User: The target is RecQ mediated genome instability 2 from Cottales, and the binder is a 79-residue minibinder. What surface of the target does the binder cover?
Target sequence: MDDAVRKRPPPVKVMSGQLRAAESRDAVDSGDGWALRLAGGRSLRVSLVWMQGTVLEVQPERNTVTLLDETGTFAVLGVNNIPRGKPCLAQGKYVMVMGVVMAVSPEPVIRAVKMADLSELAGLHRRMWKLEVEDLQQVLA
Starting binder sequence: MKKKIIKEYEEEFKKAKNEREQIILLRLLKFMIVSGEKLDKDVVKKIISAPEEEAQEILEELDSYLPDIDPEEFEEEEE

Backbone model:
Amino acid sequence: MDDAVRKRPPPVKVMSGQLRAAESRDAVDSGDGWALRLAGGRSLRVSLVWMQGTVLEVQPERNTVTLLDETGTFAVLGVNNIPRGKPCLAQGKYVMVMGVVMAVSPEPVIRAVKMADLSELAGLHRRMWKLEVEDLQQVLA
Amino acid sequence: MKKKIIKEYEEEFKKAKNEREQIILLRLLKFMIVSGEKLDKDVVKKIISAPEEEAQEILEELDSYLPDIDPEEFEEEEE
Repeated sequence: MDDAVRKRPPPVKVMSGQLRAAESRDAVDSGDGWALRLAGGRSLRVSLVWMQGTVLEVQPERNTVTLLDETGTFAVLGVNNIPRGKPCLAQGKYVMVMGVVMAVSPEPVIRAVKMADLSELAGLHRRMWKLEVEDLQQVLA
Repeated sequence: MKKKIIKEYEEEFKKAKNEREQIILLRLLKFMIVSGEKLDKDVVKKIISAPEEEAQEILEELDSYLPDIDPEEFEEEEE
């Protein structure tokens, strides 16, 4: 684990709807990127994120896939450029993406760093995803 | 190996006593899928039984390595 592997801030787990409502950090604290507004007035900075969703559309010629989570759709760019490759992407598959937020509205856009196929046990992953996101975000404050 | 591990976690998920255990099990399964690292069953049980703050610290530590780990080294064993 520690040889040739670097420790980085963990990816922030988010729902697409949260990204769509995110505020530019330039407008908030003069930084780059975006901040999520959480319950209780808390704010969470986001750059590297973990998202999960069902594949709605694959556009291989545009290096892009559109995913759906419980709160909406988001686009994932650069899926053919992932260093160790991507899973087989097809409509209906359930996947995770780890990536960098590129845009938040009108539709969130993520540039992929990693993707993995979660189609085995997709029902469990999908049912629990929003709860997992909420659980983690409460700890990060 | 991946299919076998997934099936084992599905069985543990069915035995889970609450949503907290369910979330921990799925987080650990996803760690293994993404990282290619197997977690010993005793380590998994220790994480599930740990106080909430301790368990979250361990899980966050695991997640901090994921950005740089190569998932293709997680070999699937079908035996």

Reply: It covers a mixed surface. The target's C-terminal helix offers greasy Leu124, Met128, Leu131 and Val139, with acidic Glu132 and Asp135 among them. Beside it lie strand residues Leu48, Trp50, Met96 and Met98, then a basic, proline-rich N-terminal stretch with Lys7, Arg8, Pro10, Pro11 and Lys13. Arg84 sits at the edge. The binder's helices 1 and 2 meet mainly the target helix, while its helix 4 and the loop after it reach the strands and the basic stretch. All binding effects described here are computed, not measured, and so are the structures. The working design is the best so far, at first the starting binder.

User: Take Q22M on helix 2 with D63W on helix 4. How does that variant fare?

Reply: It is far less likely to bind, by the model. Binder Asp63 had a salt bridge with target Lys13; Trp63 lies against Trp50 and Met98 instead. Met22 keeps Met128 and adds Leu124, but the whole pose shifts. Losing the charge pair may contribute, though the two substitutions can't be separated. The working design stays as it was.

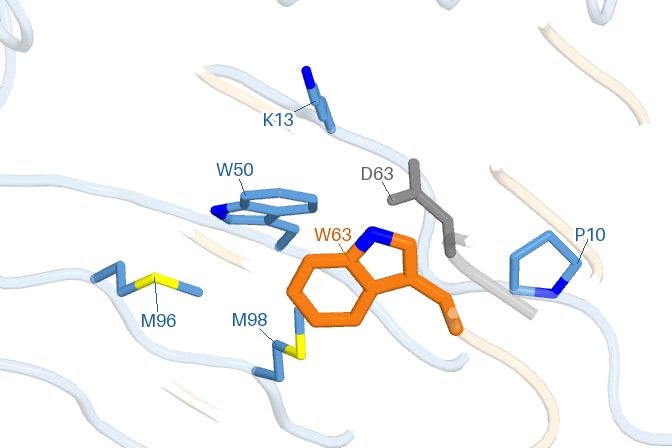
Binder substitution D63W near target Lys13, Trp50 and Met98, with the old side chain gray, the new one orange and the target blue. These views use one predicted model apiece and draw its polar contacts as dashes; the discussion ignores those that don't recur across predictions.

User: What about K30S on helix 2 together with D63N on helix 4?

Reply: Predicted binding is greatly reduced, and the model no longer settles on a reliable placement. In the working design, binder Lys30 is a hub: it lies against target Trp50, Leu118 and His125, hydrogen-bonds to Gln52 and forms a salt bridge with Glu132. Serine is probably too short, and has no charge, to do the same. D63N also removes the negative charge facing Lys13, so the blame may be shared. Neither substitution is kept.

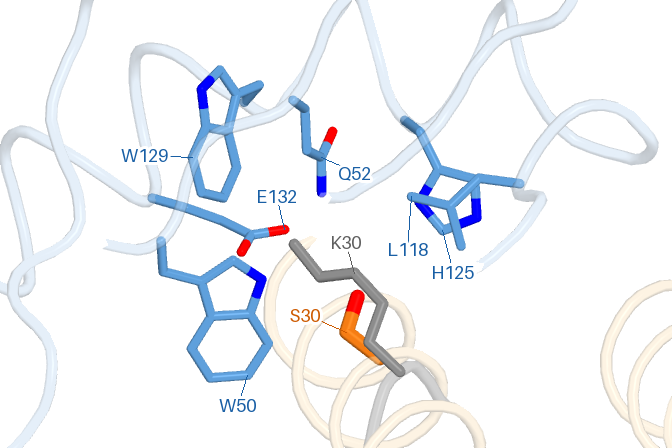
Binder substitution K30S near target Trp50, Gln52, His125 and Glu132.

User: Now three at once: L29F and F31I on helix 2, and E72R in the loop after helix 4.

Reply: By the model, this variant is far less likely to bind. Phe29 makes firmer contact with target His125 than Leu29 did, and residue 31 has no lasting contact in either form. Glu72 had a salt bridge with target Arg84; Arg72 loses it, plausibly because like charges repel. Helix 1 also loses several contacts with Leu121 and Met128, though binder Tyr9 now reaches Leu121. No single substitution can be held responsible, and the working design is unchanged.

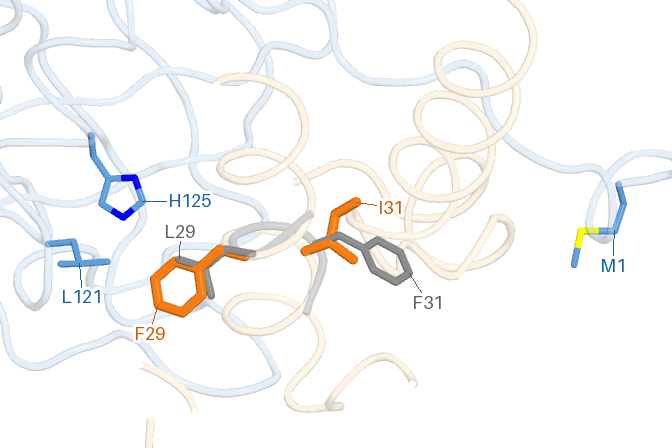
Binder substitutions L29F and F31I near target Leu121 and His125.

User: Suppose only two helix 4 acids change, D63N and D68N?

Reply: Predicted binding falls sharply, again without a trustworthy pose. Asp63 pairs with target Lys13 and Asp68 with target Arg8. Asparagine is nearly the same size as aspartate but uncharged, so the loss of charge is the likely problem. The variant doesn't show which acid matters more. Both aspartates stay.

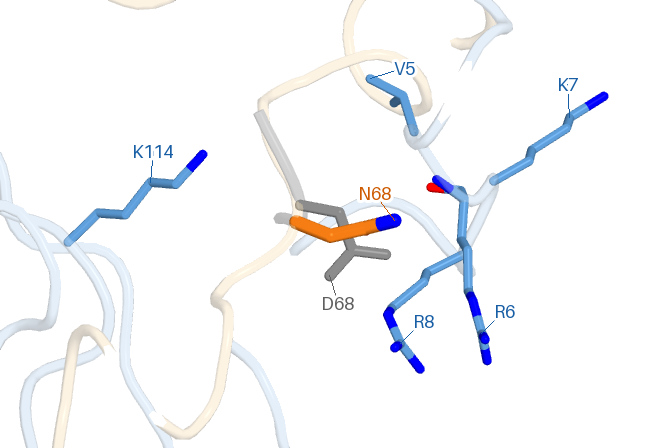
Binder substitution D68N near target Arg8 and Lys114, laid onto the earlier design's pose.

User: And F13Q on helix 1, L66F on helix 4 and D70S in the following loop?

Reply: The variant is much less likely to bind, by the model. Phe13 lay against target Leu124 and Met128, and Gln13 holds neither steadily, perhaps because a polar side chain suits that greasy spot poorly. Phe66 trades Trp50 for Pro11 and Leu48, keeps Met98, and loses the backbone hydrogen bond to Lys114. Ser70 gives up the salt bridge with Arg84. With the pose shifted as well, the three effects can't be ranked. None is carried forward.

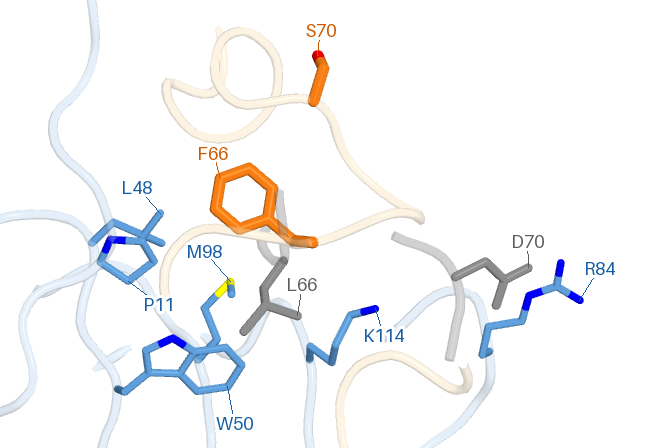
Binder substitutions L66F and D70S near target Trp50, Arg84, Met98 and Lys114.

User: Try Q22M again, now with Q56L and L66Y on helix 4.

Reply: This one also drops far below the working design in predicted binding. Tyr66 keeps Met98 and gains Pro11, but leaves Trp50 and loses the backbone hydrogen bond to Lys114. Leu56 loses both the hydrogen bond to target Asp135 and the contact with Val139. Tyrosine's extra bulk may be hard to fit at 66, but the pose shifts and the substitutions came together. The working design remains.

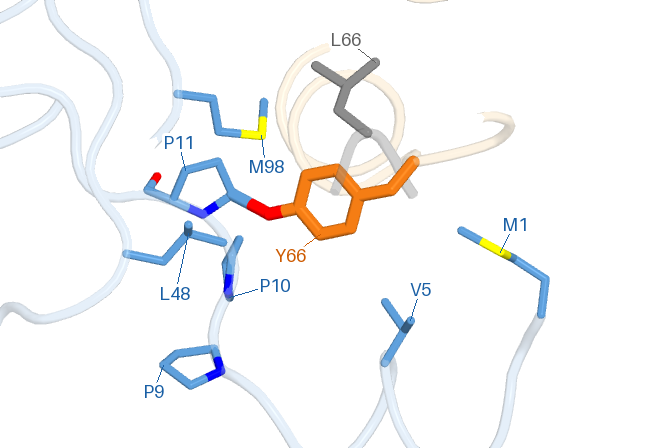
Binder substitution L66Y near target Pro11, Leu48 and Met98.

User: What does I23E on helix 2 do, paired with E61H on helix 4?

Reply: Predicted binding is reduced, though less drastically than in the variants so far. Ile23 rested on target Leu131 and Glu132. Glu23 touches Met128 and brings its negative charge near Asp135, a probable source of repulsion. His61 loses the salt bridge that Glu61 had with target Lys7, so that change may also count. A new salt bridge between binder Arg27 and target Glu132 doesn't make up the difference. Both substitutions are dropped.

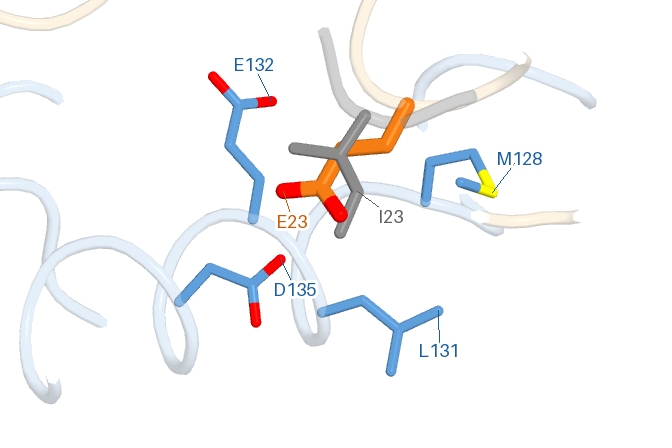
Binder substitution I23E near target Met128, Leu131, Glu132 and Asp135.

User: Next, E52K and Q56R, both on helix 4.

Reply: Predicted binding is essentially unchanged. Glu52 had its charge close to target Asp135, like against like; Lys52 ends that but makes no steady contact of its own. Arg56 still touches Val139 while losing the hydrogen bond to Asp135. Small gains and losses may simply cancel. The working design is not replaced.

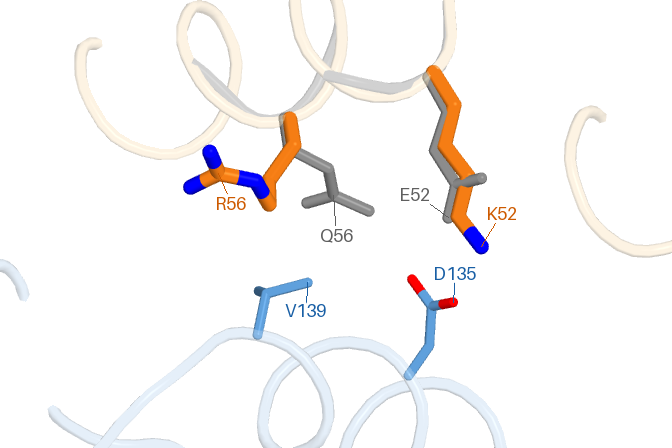
Binder substitutions E52K and Q56R near target Asp135 and Val139.

User: How about Q56F and P67L on helix 4, with P71V in the loop?

Reply: Predicted binding is improved, so all three substitutions enter the working design. Phe56 gives up the hydrogen bond to target Asp135 but covers Leu136 and Val139, a plausible match of greasy surfaces. Leu67 keeps Pro11 and Leu48, gains Pro10 and loses Met98. Residue 71 has no steady contact before or after. Nearby, binder Ser64 now hydrogen-bonds to the backbone of Arg8. The contacts make Phe56 and Leu67 the likelier contributors, but nothing here isolates either.

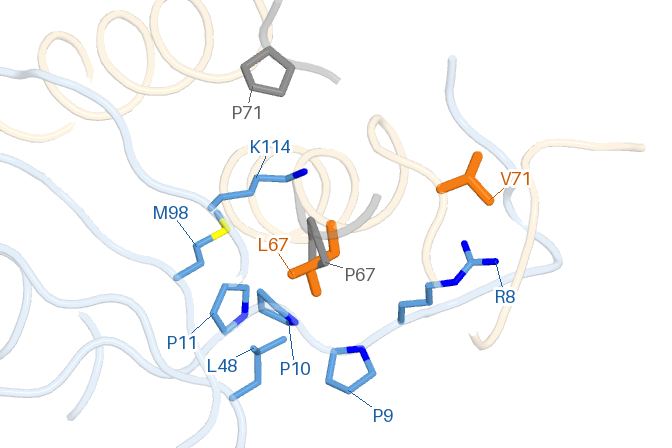
Binder substitutions P67L and P71V near target Arg8, Pro10, Pro11, Leu48 and Met98.

User: With those in place, what do E75K and E78D do near the C-terminus?

Reply: Next to nothing: predicted binding is about the same. Neither position has a steady target contact in either form, which fits the flat result. The glutamates stay.

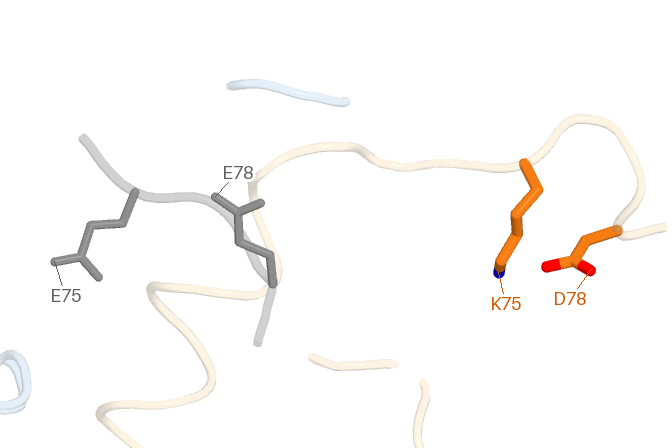
Binder substitutions E75K and E78D, with no target residue close enough to be drawn.

User: Then L26F on helix 2, F56Q on helix 4 and D70P in the loop?

Reply: By the model, binding becomes far less likely. Phe26 keeps target Leu124 and Met128 and adds His125, so contacts at 26 don't explain the drop. Gln56 loses Leu136 and Val139 and only grazes Asp135; a polar side chain is probably a poorer cover for those two. Pro70 gives up the salt bridges Asp70 had with Arg84 and Lys114. The fault could lie with any of the three, and none is kept.

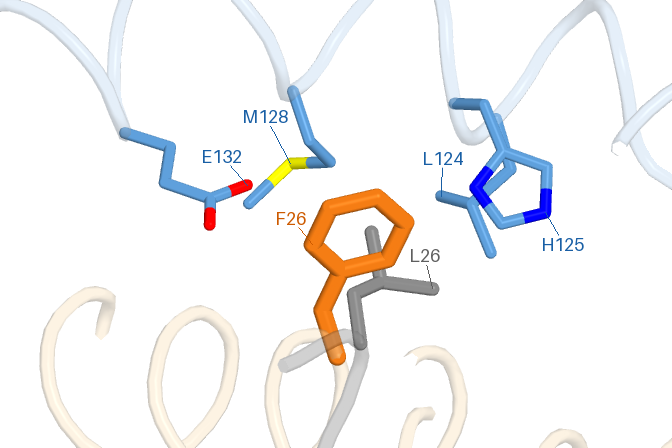
Binder substitution L26F near target Leu124, His125 and Met128.

User: Consider Q22E and V34P on helix 2, plus E60D on helix 4.

Reply: Predicted binding is strongly reduced. Glu22 does gain a salt bridge with target Arg127. Pro34, however, swaps Met96 and Lys114 for Ala116, and Asp60 merely brushes Pro10, where Glu60 had sat firmly. Proline tends to disrupt helices, so V34P is the leading suspect, though not a proven one. The working design carries on without these changes.

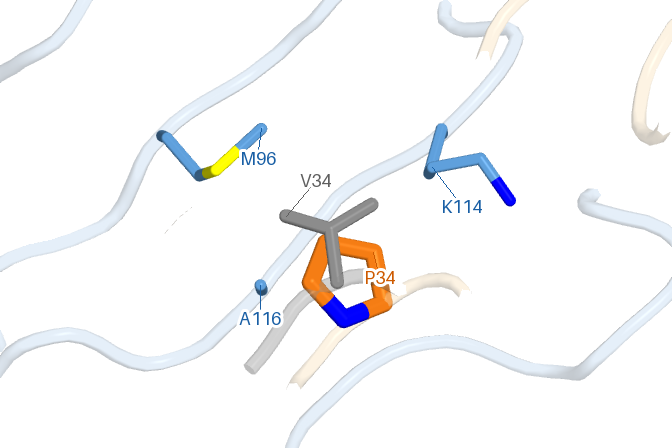
Binder substitution V34P near target Met96, Lys114 and Ala116.

User: What of two methionines on helix 2, E19M and L26M?

Reply: This variant is more likely to bind, by the model, and both methionines join the working design. Met19 stays on target Leu131, now without a charge against that greasy residue, which may help. Met26 keeps Leu124 and Met128 and adds His125. Phe26 reached His125 too, in a variant that fared badly, so that contact alone doesn't guarantee a gain. How the two substitutions share the credit is unknown.

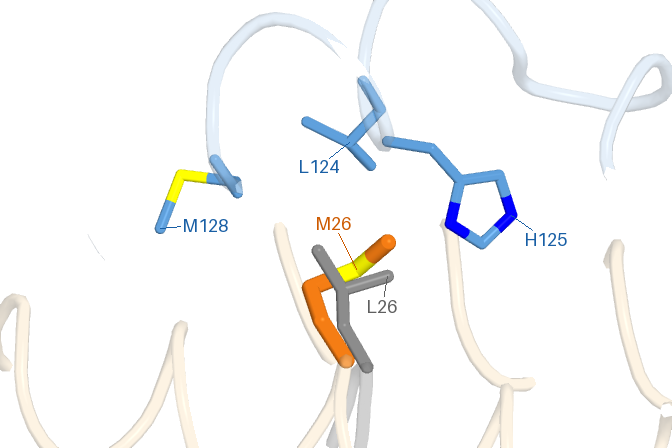
Binder substitution L26M near target Leu124, His125 and Met128.

User: Now E10L on helix 1, E53S on helix 4 and D70P in the loop.

Reply: It is less likely to bind, by the model. Leu10 stays on target Leu121 just as Glu10 did, and residue 53 makes no steady contact either way. Pro70 even lies more firmly against Arg84 than Asp70 does in the working design, though without a negative charge to offer it. The contacts don't really explain the loss. All three substitutions are left out.

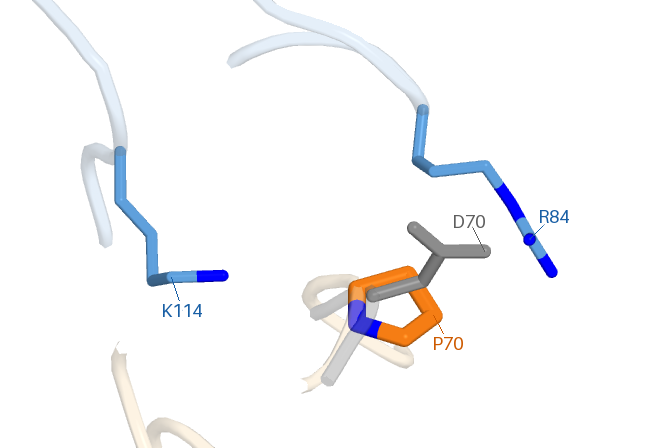
Binder substitution D70P near target Arg84 and Lys114.

User: And K3E on helix 1, M26A on helix 2 and L66F on helix 4?

Reply: Predicted binding drops a long way. Ala26 retains Met128 but loses Leu124 and His125, most simply because its side chain is so short. Phe66 keeps Met98, leaves Trp50 and picks up Met96 and Lys114. Glu3 loses Lys3's faint contact with target Glu120. The three effects can't be untangled, and the working design stands.

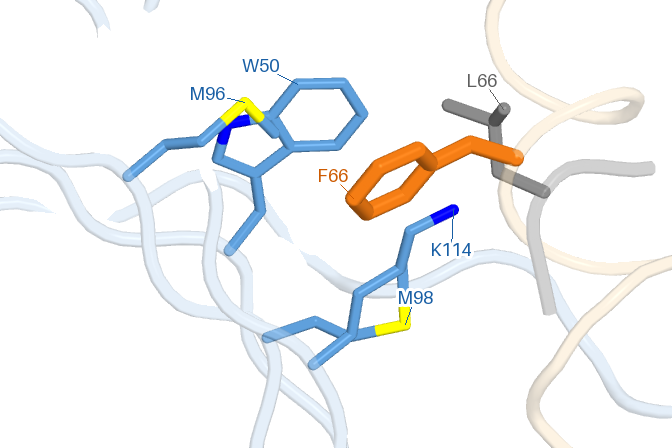
Binder substitution L66F near target Trp50, Met96, Met98 and Lys114.

User: Next come F13K on helix 1, with I23L and M26W on helix 2.

Reply: The model makes this variant far less likely to bind, despite some added contacts. Trp26 keeps everything Met26 touched, adds Trp129 and Glu132, and hydrogen-bonds to His125. Leu23 keeps Glu132 and Asp135 and gains Met128. Binder Lys13, by contrast, only grazes Leu124 and loses Met128; a charged side chain is probably a poor substitute for phenylalanine there. That makes F13K a reasonable suspect, no more. Phe13, Ile23 and Met26 remain.

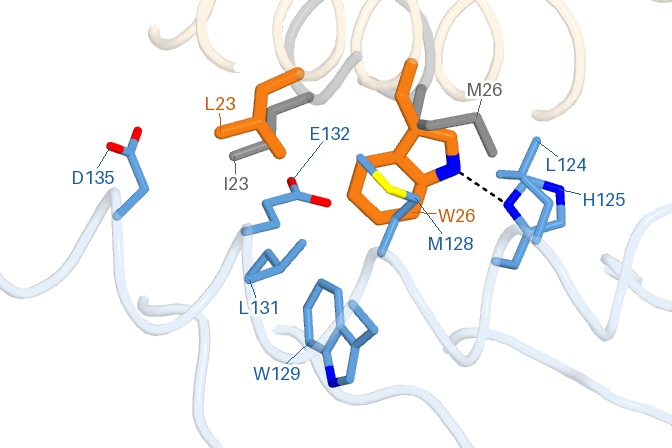
Binder substitutions I23L and M26W near target Leu124, His125, Met128, Trp129 and Glu132.

User: What if position 13 stays greasy, F13L, alongside E57D on helix 4?

Reply: Predicted binding is still far lower. Leu13 holds target Leu124 but loses Met128, perhaps because it is smaller than phenylalanine. Asp57, one carbon shorter than glutamate, loses the salt bridge with target Arg6. Either could matter, so the working design keeps Phe13 and Glu57.

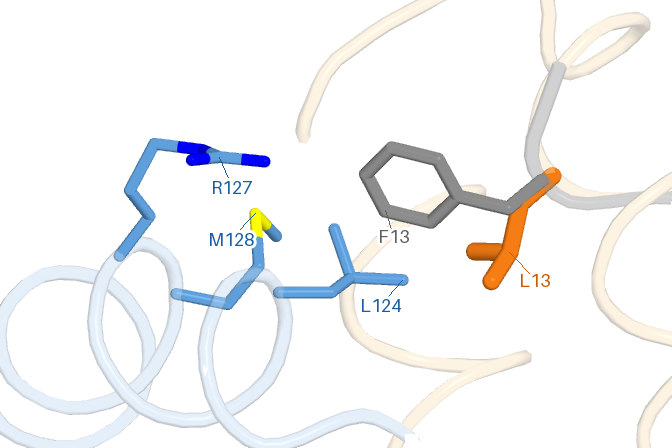
Binder substitution F13L near target Leu124 and Met128.

User: How do K2R on helix 1, L29I on helix 2 and F56H on helix 4 do together?

Reply: Much less likely to bind, by the model. His56 keeps target Val139 but loses Leu136 and Leu140, plausibly because it is smaller and more polar than phenylalanine. Arg2 repeats the faint contacts of Lys2, and Ile29 loses a light touch on His125. The backbone hydrogen bond from Ile69 to Lys114 goes too. F56H looks the most telling, but it wasn't tried alone. The working design keeps Lys2, Leu29 and Phe56.

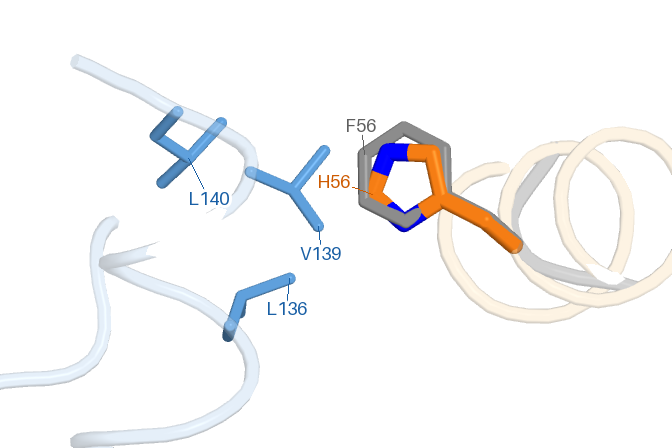
Binder substitution F56H near target Leu136, Val139 and Leu140.

User: So which design ends up best?

Reply: The one carrying E19M, L26M, Q56F, P67L and P71V. It is predicted to bind better than the starting binder, and its modelled interface is confident.
Final binder sequence: MKKKIIKEYEEEFKKAKNMREQIILMRLLKFMIVSGEKLDKDVVKKIISAPEEEAFEILEELDSYLLDIDVEEFEEEEE

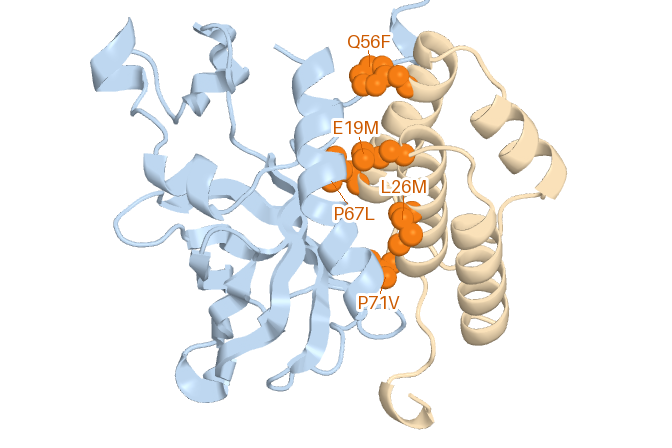
The whole final complex, target pale blue and binder pale orange, with the side chains that differ from the start as orange spheres.

User: What, then, does this target want from a binder?

Reply: The predictions favor greasy side chains against the target helix and charges matched to its basic stretch. At 13, keep phenylalanine over Leu124 and Met128: glutamine, lysine and leucine all came with large losses, though always beside other changes. At 26, methionine is the best found; alanine, phenylalanine and tryptophan each appeared in poor variants, so more contact isn't automatically better. At 56, phenylalanine over Leu136 and Val139 is favored, and both later replacements, glutamine and histidine, came with large drops.

Keep Asp63 and Asp68 facing Lys13 and Arg8. Changing just those two to asparagine was enough for a severe predicted loss. Lys30, which reaches Glu132, Gln52 and Trp50, also looks worth protecting, on the evidence of one paired variant. Leucine suits 66, by Trp50 and Met98, since phenylalanine and tyrosine never accompanied a gain.

Avoid proline within helix 2, and a negative charge at 23 near Asp135; both cautions rest on mixed variants. Asp70 is best left alone, though the reason is unclear. Positions 75 and 78, which lie clear of the target, appear free to vary, at least for the changes tried.